The target is the pyruvate carboxyltransferase domain of CimA, a putative (R)-citramalate synthase from Methanosphaerula palustris. Its site combines a helical surface rich in alanine and branched hydrophobic residues with loops that offer backbone groups and charged side chains.

Target sequence: LRFFDTTLRDGEQTPGVSLTPDQKCIIATALAAVGVDVIEAGSAAASPGDRAAIRQIANAGLGVEVCTFVRAMTGDIDAAVECGVDSVHLVVPVSDLHIQKKLRKDRATVAAMANKAVDYAKERGLIVELSGEDASRADQSFLAEVFASGVEHGADRLCFCDTVGLMTPERTALMIPPLAAIAPLSIHCHDDLGFGLATTIAALKAGASCAHVTVNGLGERAGNTPLEEVVMALERLYGYDTRIRTERLY

The starting design, a 64-residue minibinder: SSEVFENLYSQMGVTEFYRRSGLGDFEAPRLIVLILMYASRHGKEFKELSEAELQEVMRELRSD

The predicted pose of the binder on its target:
Amino acid sequence: LRFFDTTLRDGEQTPGVSLTPDQKCIIATALAAVGVDVIEAGSAAASPGDRAAIRQIANAGLGVEVCTFVRAMTGDIDAAVECGVDSVHLVVPVSDLHIQKKLRKDRATVAAMANKAVDYAKERGLIVELSGEDASRADQSFLAEVFASGVEHGADRLCFCDTVGLMTPERTALMIPPLAAIAPLSIHCHDDLGFGLATTIAALKAGASCAHVTVNGLGERAGNTPLEEVVMALERLYGYDTRIRTERLY
Amino acid sequence: SSEVFENLYSQMGVTEFYRRSGLGDFEAPRLIVLILMYASRHGKEFKELSEAELQEVMRELRSD
């Protein structure tokens, strides 16, 4: 069981907040010390300021995997390489709604884009987590196809993103096992309808091996799955050993 | 370890505030994030937060 913390990327989208590279490095240091496995430090292609912060975190010697968000674009991956990250969170839209409205393309084109981007990142020595944006609304046969072909191209991990918070524990128990059988699978839940924690736990019990979390559940709208709550629920209610430093929980 | 968190609190100028809080290391990332976000929202350096402002952050942290 692993924790992927995205406070510094997905969580930073809180209005009215702008953190300096030094401040982001303070947060990353605390996250590494508490025992998260991966820190998503930002989106390398977003701005020079984002790149500066990601580079500082990647070079801080924290002893944890440092990751950046990328689109399926070589320019994004080049920016990730320049920052010195260990891994990329490579996100492609997989619902028909997002494929048509965001990219104005079709499923076959998106699948090809994903495979090419995985190839490109792997050629440059990056660990790749291939993520399906809006996966909860995707055709599940197509999603499995994208994931399987991405793994054939070298993706190291997969991620199911419930971008708009539509999953329930029951749907999760049905949808996750086939995907988790392809490769190690992360679950990324937003909490729009209040099910983020329950869905995350259901995904882990259904075969997912990594939870995406933020400190305090920070993120857009209702936010992301809170690091604190998922760790406490797993330790106290489900008997997991998370390796998070929980000896001082109160 | 606890040394890492003590160094971070010293760097942030909040060591005595943290010690009085009774918080453990698990809550450190949440406290740190809340302090930094509060300062950012109010256009302040985090070292410039008053005791009253830090108590406001603590109330948020302890709110369930």

All structures and outcomes here are computed, with each verdict coming from a modelled interface score rather than an experiment. Each mutant is compared with its parent, the best design up to that point.

## F5W

Phe5, in the binder's first helix, rests on target Ala30, Ala33 and Val34. Tryptophan here is strongly disfavored by the calculation. It keeps the two alanines but loses Val34, and binder Val4 comes off target Ala33. The larger ring probably fits poorly between these closely packed helices.

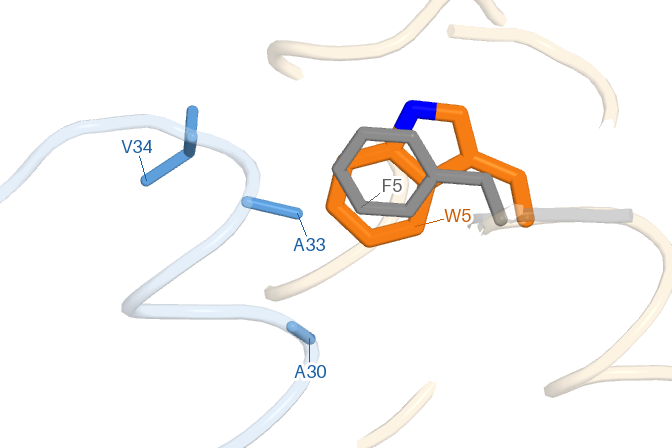
F5W beside target Ala30, Ala33 and Val34, with the old side chain in gray, the new one in orange and target residues in blue. In every panel, a dashed line is a polar contact in that particular model; some don't hold up in repeat predictions, and the text doesn't count them.

## S40A

Ser40, in the binder's third helix, hydrogen bonds to the backbone of target Ser18. With alanine, predicted affinity is about the same, and serine stays. Ala40 has no hydroxyl and only grazes target Val17 and Ser18. Either the bond is worth little, or new ones elsewhere, to target Arg245 and Tyr250, compensate.

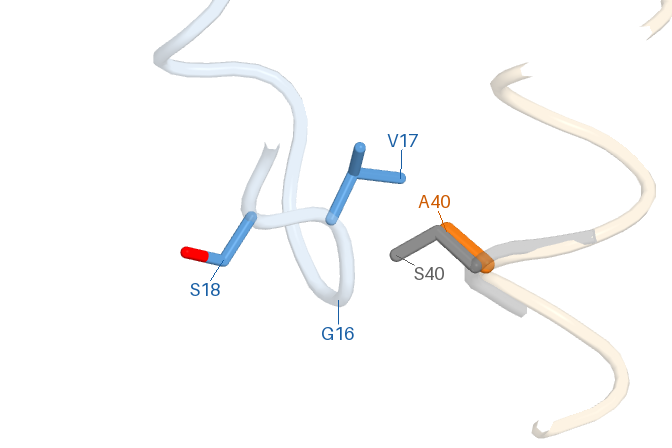
S40A with target Gly16, Val17 and Ser18.

## G24D

Gly24 lies in a binder loop and has no lasting contact with the target. The aspartate mutant ties with the parent by the score and is set aside. Asp24 does form a salt bridge with target Arg245, but such pairs often barely repay the cost of shedding water, which may be the case here.

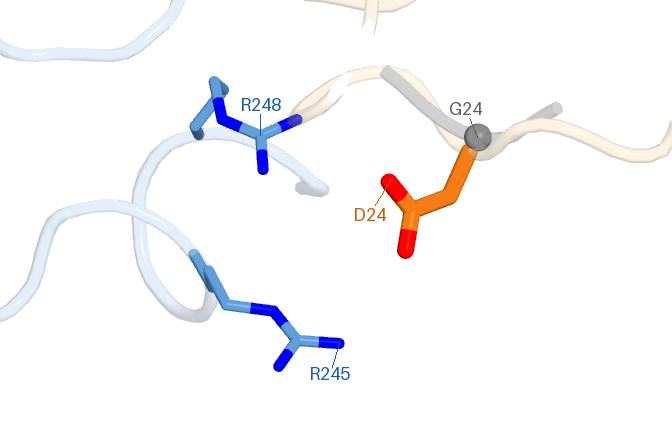
G24D near target Arg245 and Arg248.

## F26M

In the binder's third helix, Phe26 lies against target Glu228, Val231, Met232 and Ile244. The calculation is indifferent to methionine, so the parent stands. Met26 keeps those partners, adds target Val34 and Thr246, and makes a backbone-to-backbone hydrogen bond with Arg245. A flexible hydrophobic chain seems able to stand in for the ring.

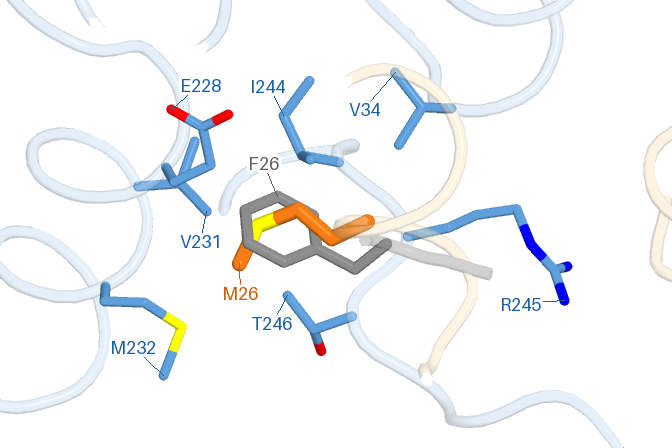
F26M among target Val34, Glu228, Val231, Met232 and Ile244 to Thr246.

## R30Q

Binder Arg30 touches target Val215, Asn216 and Glu228, and hydrogen bonds to Asn216. With glutamine in its place, the design is predicted to bind more weakly. Gln30 still meets Val215 and Glu228 but no longer engages Asn216, and losing that polar link is a plausible cause.

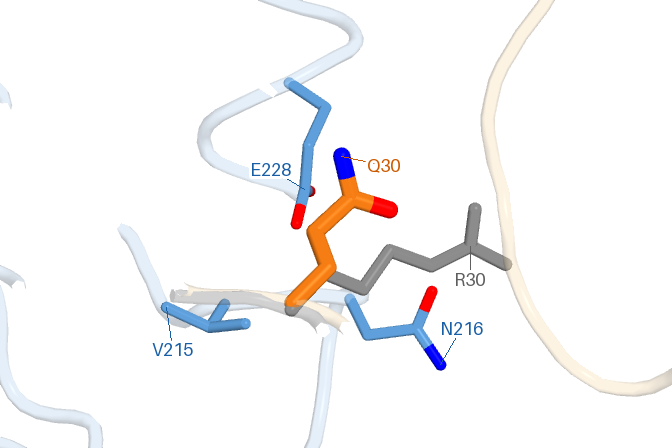
R30Q with target Val215, Asn216 and Glu228.

## L36Y

Farther along the third helix, binder Leu36 sits against target Gln23 and Ile27. Predicted affinity decreases with tyrosine. The ring adds target Ile26, but the binder's first helix gives up ground: Met12, Phe5 and Val4 lose target Ile26, Ala30 and Ala33, respectively. The extra bulk may be nudging that helix aside.

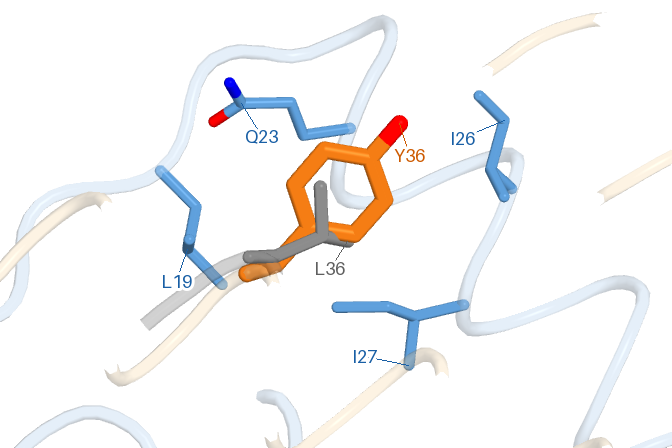
L36Y beside target Leu19, Gln23, Ile26 and Ile27.

## D64R

Asp64, the binder's last residue, has no regular partner on the target. Switching it to arginine is favored by the calculation, and this mutant becomes the parent. Arg64 lies against target Asn216, hydrogen bonds to its backbone and forms a salt bridge with Glu229. A long, positive side chain likely suits this acidic spot better than a short, negative one.

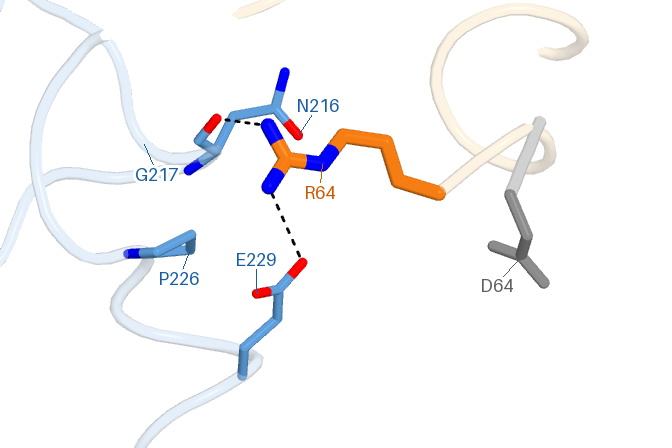
D64R with target Asn216, Gly217, Pro226 and Glu229.

## R30S

In the new parent, binder Arg30 still contacts target Val215, Asn216 and Glu228. Shortening it to serine leaves predicted affinity essentially unchanged, and arginine is retained. Ser30 hydrogen bonds to both Asn216 and Glu228. Read alongside glutamine, which lost Asn216 in the earlier parent, this suggests that the polar link matters more than length or charge.

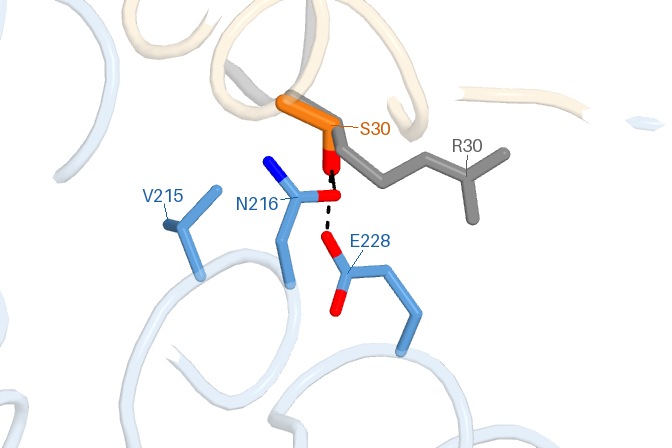
R30S with target Val215, Asn216 and Glu228.

## G24N+F46P

Two binder loop residues change together: Gly24, which has no consistent target contact, and Phe46, which leans on target Gln23. The double mutant is slightly superior by the score, and both substitutions carry forward. Asn24 finds no stable partner here, and Pro46 only brushes Gln23. The contacts do not explain the gain, and neither substitution can be credited alone.

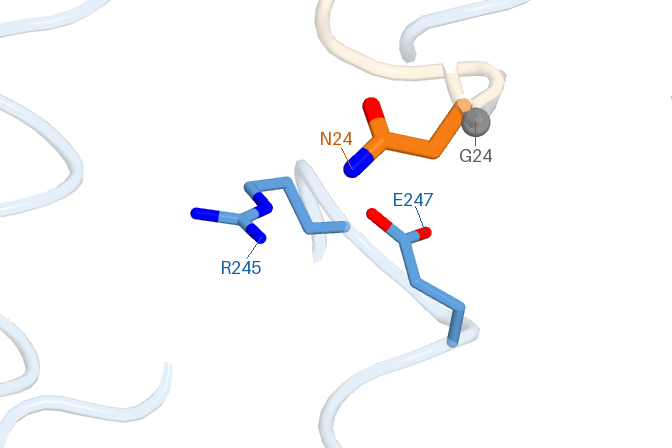
G24N near target Arg245 and Glu247.

## M37I

Met37 reaches from the binder's third helix to target Thr14, Val17 and Leu218. Isoleucine comes out about level and is not adopted. The shorter, branched chain keeps only Val17. Fresh contacts nearby may offset the loss, including a hydrogen bond from binder Arg41 to the backbone of target Pro15.

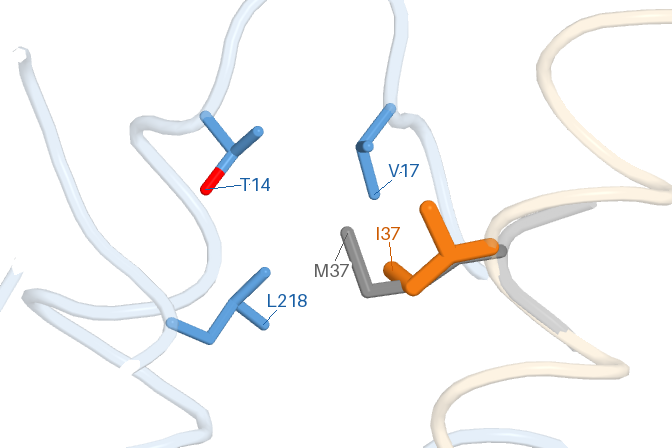
M37I beside target Thr14, Val17 and Leu218.

## L8I

Leu8, in the binder's first helix, covers target Ile26, Thr29 and Ala30. The calculation has no real preference between it and isoleucine, so leucine remains. Ile8 meets the same residues, which suggests that this patch accepts either branching pattern in a hydrophobic side chain of this size.

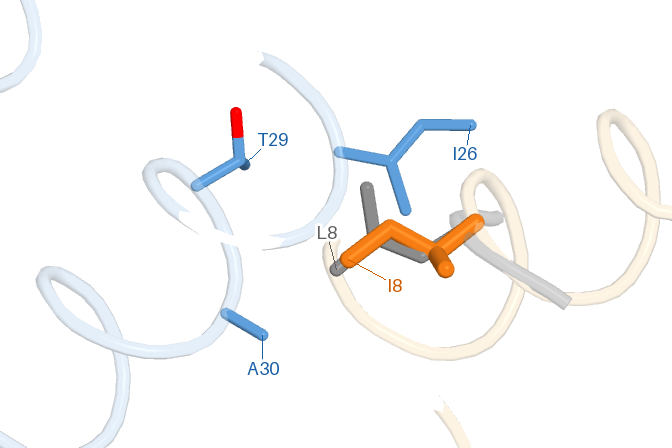
L8I against target Ile26, Thr29 and Ala30.

## R41N

Binder Arg41, in the third helix, touches target Val17. Predicted affinity hardly moves with asparagine, and the parent is kept. Asn41 makes only glancing contact with target Pro15 and Gly16, so this position probably contributes little.

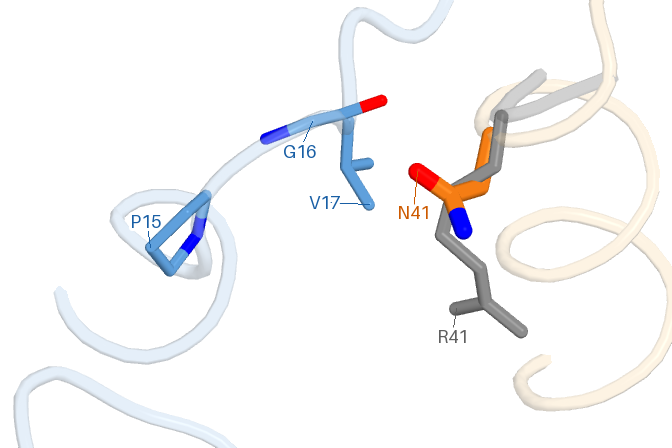
R41N near target Pro15, Gly16 and Val17.

## F26M in the current parent

This substitution returns in a parent carrying G24N+F46P+D64R, where binder Phe26 still contacts target Glu228, Val231, Met232 and Ile244. The mutant is predicted to bind more tightly and takes over as parent. Met26 keeps Glu228 and Ile244, leaves the other two and reaches target Leu227. It may settle into a better fit in this background, though the contacts alone do not show why. A substitution that is neutral in one parent can matter in another.

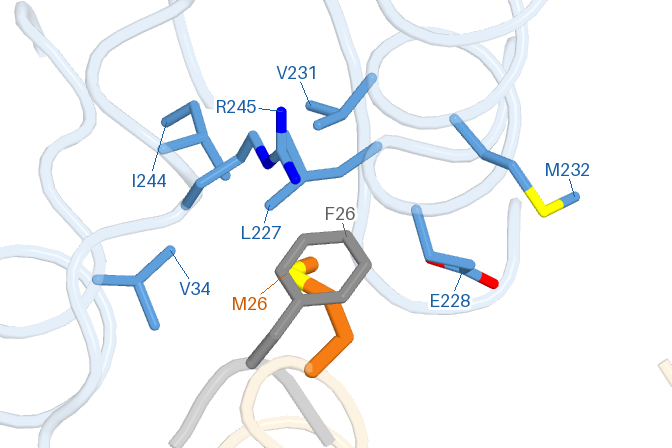
F26M among target residues including Leu227, Glu228, Val231, Met232 and Ile244.

## L36F

Phenylalanine replaces binder Leu36, which rests on target Gln23 and Ile27. The result is slightly inferior by the score. As with tyrosine, the ring adds target Ile26 while binder Phe5 loses a contact, this time with target Ala33. Mild crowding of the first helix is a possible reason.

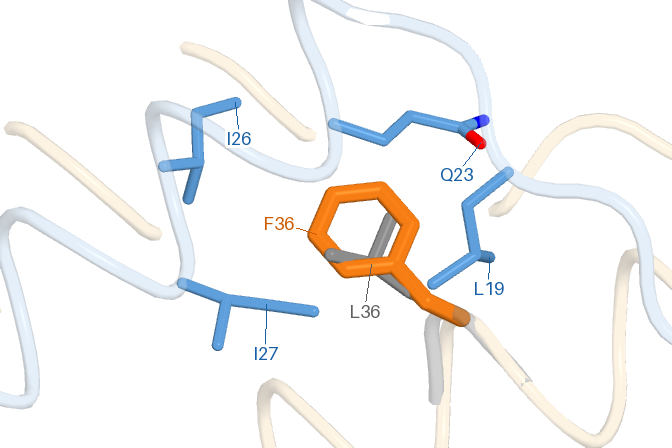
L36F beside target Leu19, Gln23, Ile26 and Ile27.

## M37Y

Binder Met37 now lies against target Val17, Leu19 and Leu218. Predicted affinity increases slightly with tyrosine, which is carried forward. Tyr37 holds those contacts, extends to target Thr7, Gly11 and Thr14, and hydrogen bonds to the backbone of Thr7, Gly11 and Glu12. The ring probably fills more of this recess while its hydroxyl satisfies backbone groups lining it.

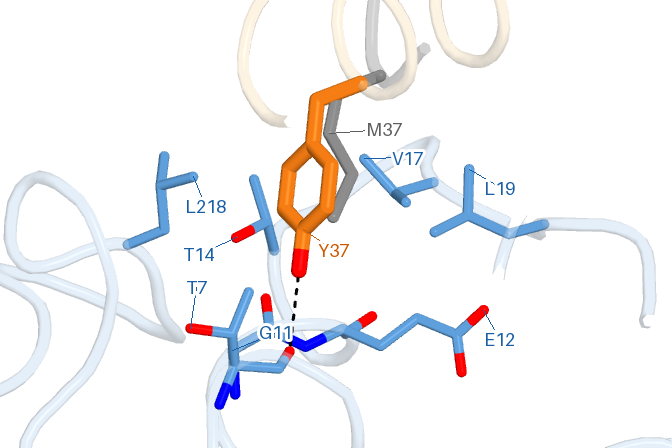
M37Y among target Thr7, Gly11, Glu12, Thr14, Val17, Leu19 and Leu218.

## P29L

Pro29, in the binder's third helix, touches only target Val34 in this parent. The calculation favors leucine, making this mutant the new parent. Leu29 spans target Ala30, Leu31, Val34 and Val215, and the backbone of neighboring binder Arg30 gains a hydrogen bond to target Asn216. Better filling of a hydrophobic patch is the likely reason, and removing proline may also make the helix more regular.

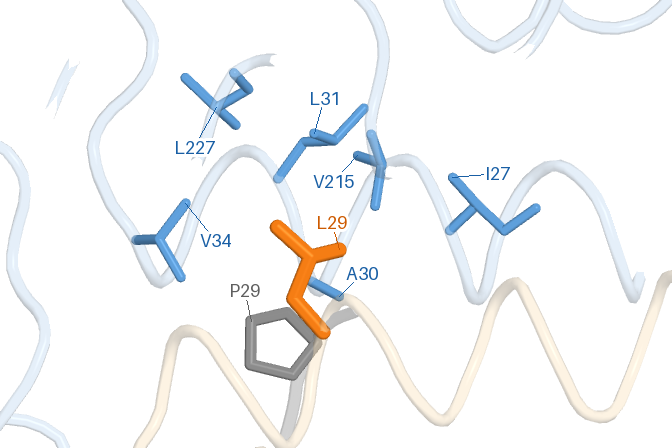
P29L with target Ile27, Ala30, Leu31, Val34, Val215 and Leu227.

## S40Y

Binder Ser40 contacts target Val17 and hydrogen bonds to the backbone of Ser18. Tyrosine is neither favored nor disfavored, and serine stays. Tyr40 lies along target Gly16, Val17 and Ser18 without that bond, while binder Tyr37 loses target Thr14 and Leu19. The gains and losses may simply cancel.

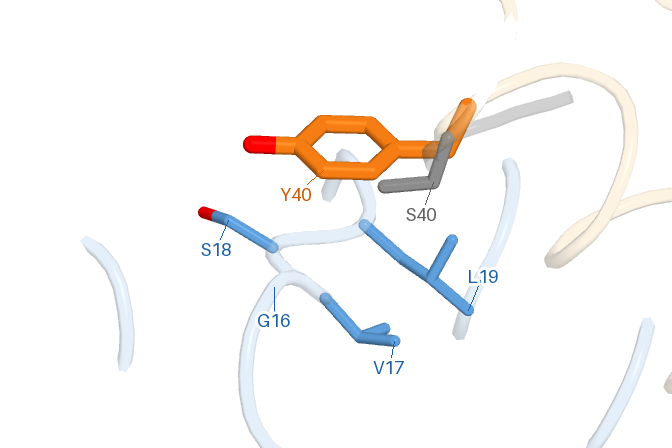
S40Y alongside target Gly16, Val17, Ser18 and Leu19.

## S1F

At the binder's N-terminus, Ser1 just skims target Arg248. The phenylalanine mutant is predicted to bind about as tightly as the parent and is not kept. Phe1 reaches target Ala33 and Arg245, but contacts made by a presumably mobile chain end may be worth little.

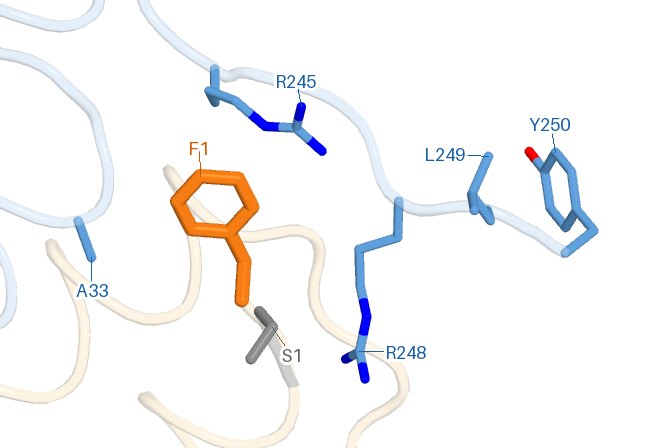
S1F near target Ala33, Arg245, Arg248, Leu249 and Tyr250.

## L36H

Histidine takes the place of binder Leu36, next to target Gln23 and Ile27. The two designs are comparable by the score, so leucine remains. His36 keeps both contacts and adds target Ile26, as the other rings did. Reaching Ile26 is therefore unlikely to be harmful in itself. Size fits the pattern better, with histidine the smallest ring and tyrosine the largest, although each was tried in a different parent.

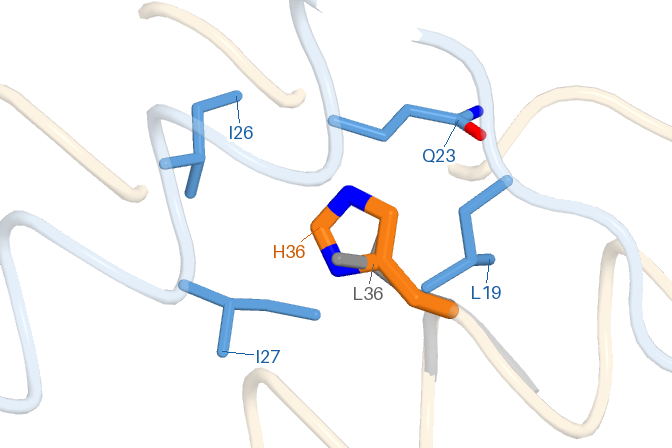
L36H beside target Leu19, Gln23, Ile26 and Ile27.

## The best design and what the target wants

The best design is the one produced by P29L, carrying G24N+F26M+P29L+M37Y+F46P+D64R. It is far superior to the start by the score, and its interface is modelled with confidence.

Final sequence: SSEVFENLYSQMGVTEFYRRSGLNDMEALRLIVLILYYASRHGKEPKELSEAELQEVMRELRSR

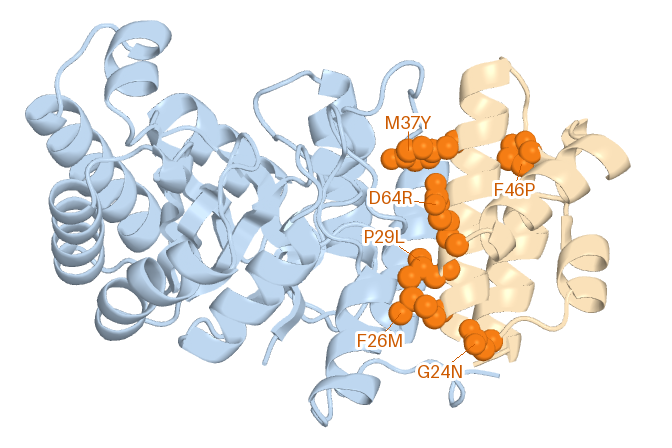
The final complex, with the target in pale blue, the binder in pale orange and the side chains that differ from the start as orange spheres.

The predictions favor a binder that lays two helices across the target's hydrophobic surface from Ile26 to Val34. The binder's first helix supplies Phe5, Leu8, Gln11 and Met12, with isoleucine an acceptable alternative at 8. Its third supplies Leu29, Ile32, Val33 and Leu36, and leucine is clearly preferred to proline at 29.

Around that core, the calculation favors flexible methionine at binder position 26, near target Leu227 and Glu228, though only in the later background. Position 30 appears to need a polar residue that engages target Asn216, as arginine and serine do. At 37, tyrosine has a slight edge, pairing hydrophobic contact with a hydrogen bond to the backbone of target Gly11. Arginine is preferred to aspartate at 64, but its contacts do not persist in the final model, so it is an uncertain anchor. The small benefit of G24N+F46P can be assigned only to the pair.

Binder positions 1, 40 and 41 tolerate the substitutions tried, and an added contact or salt bridge at the rim does not by itself raise predicted affinity. The predictions argue against glutamine at 30 and against extra bulk where the helices already seem to fit: tyrosine or, more mildly, phenylalanine at 36, and above all tryptophan at 5.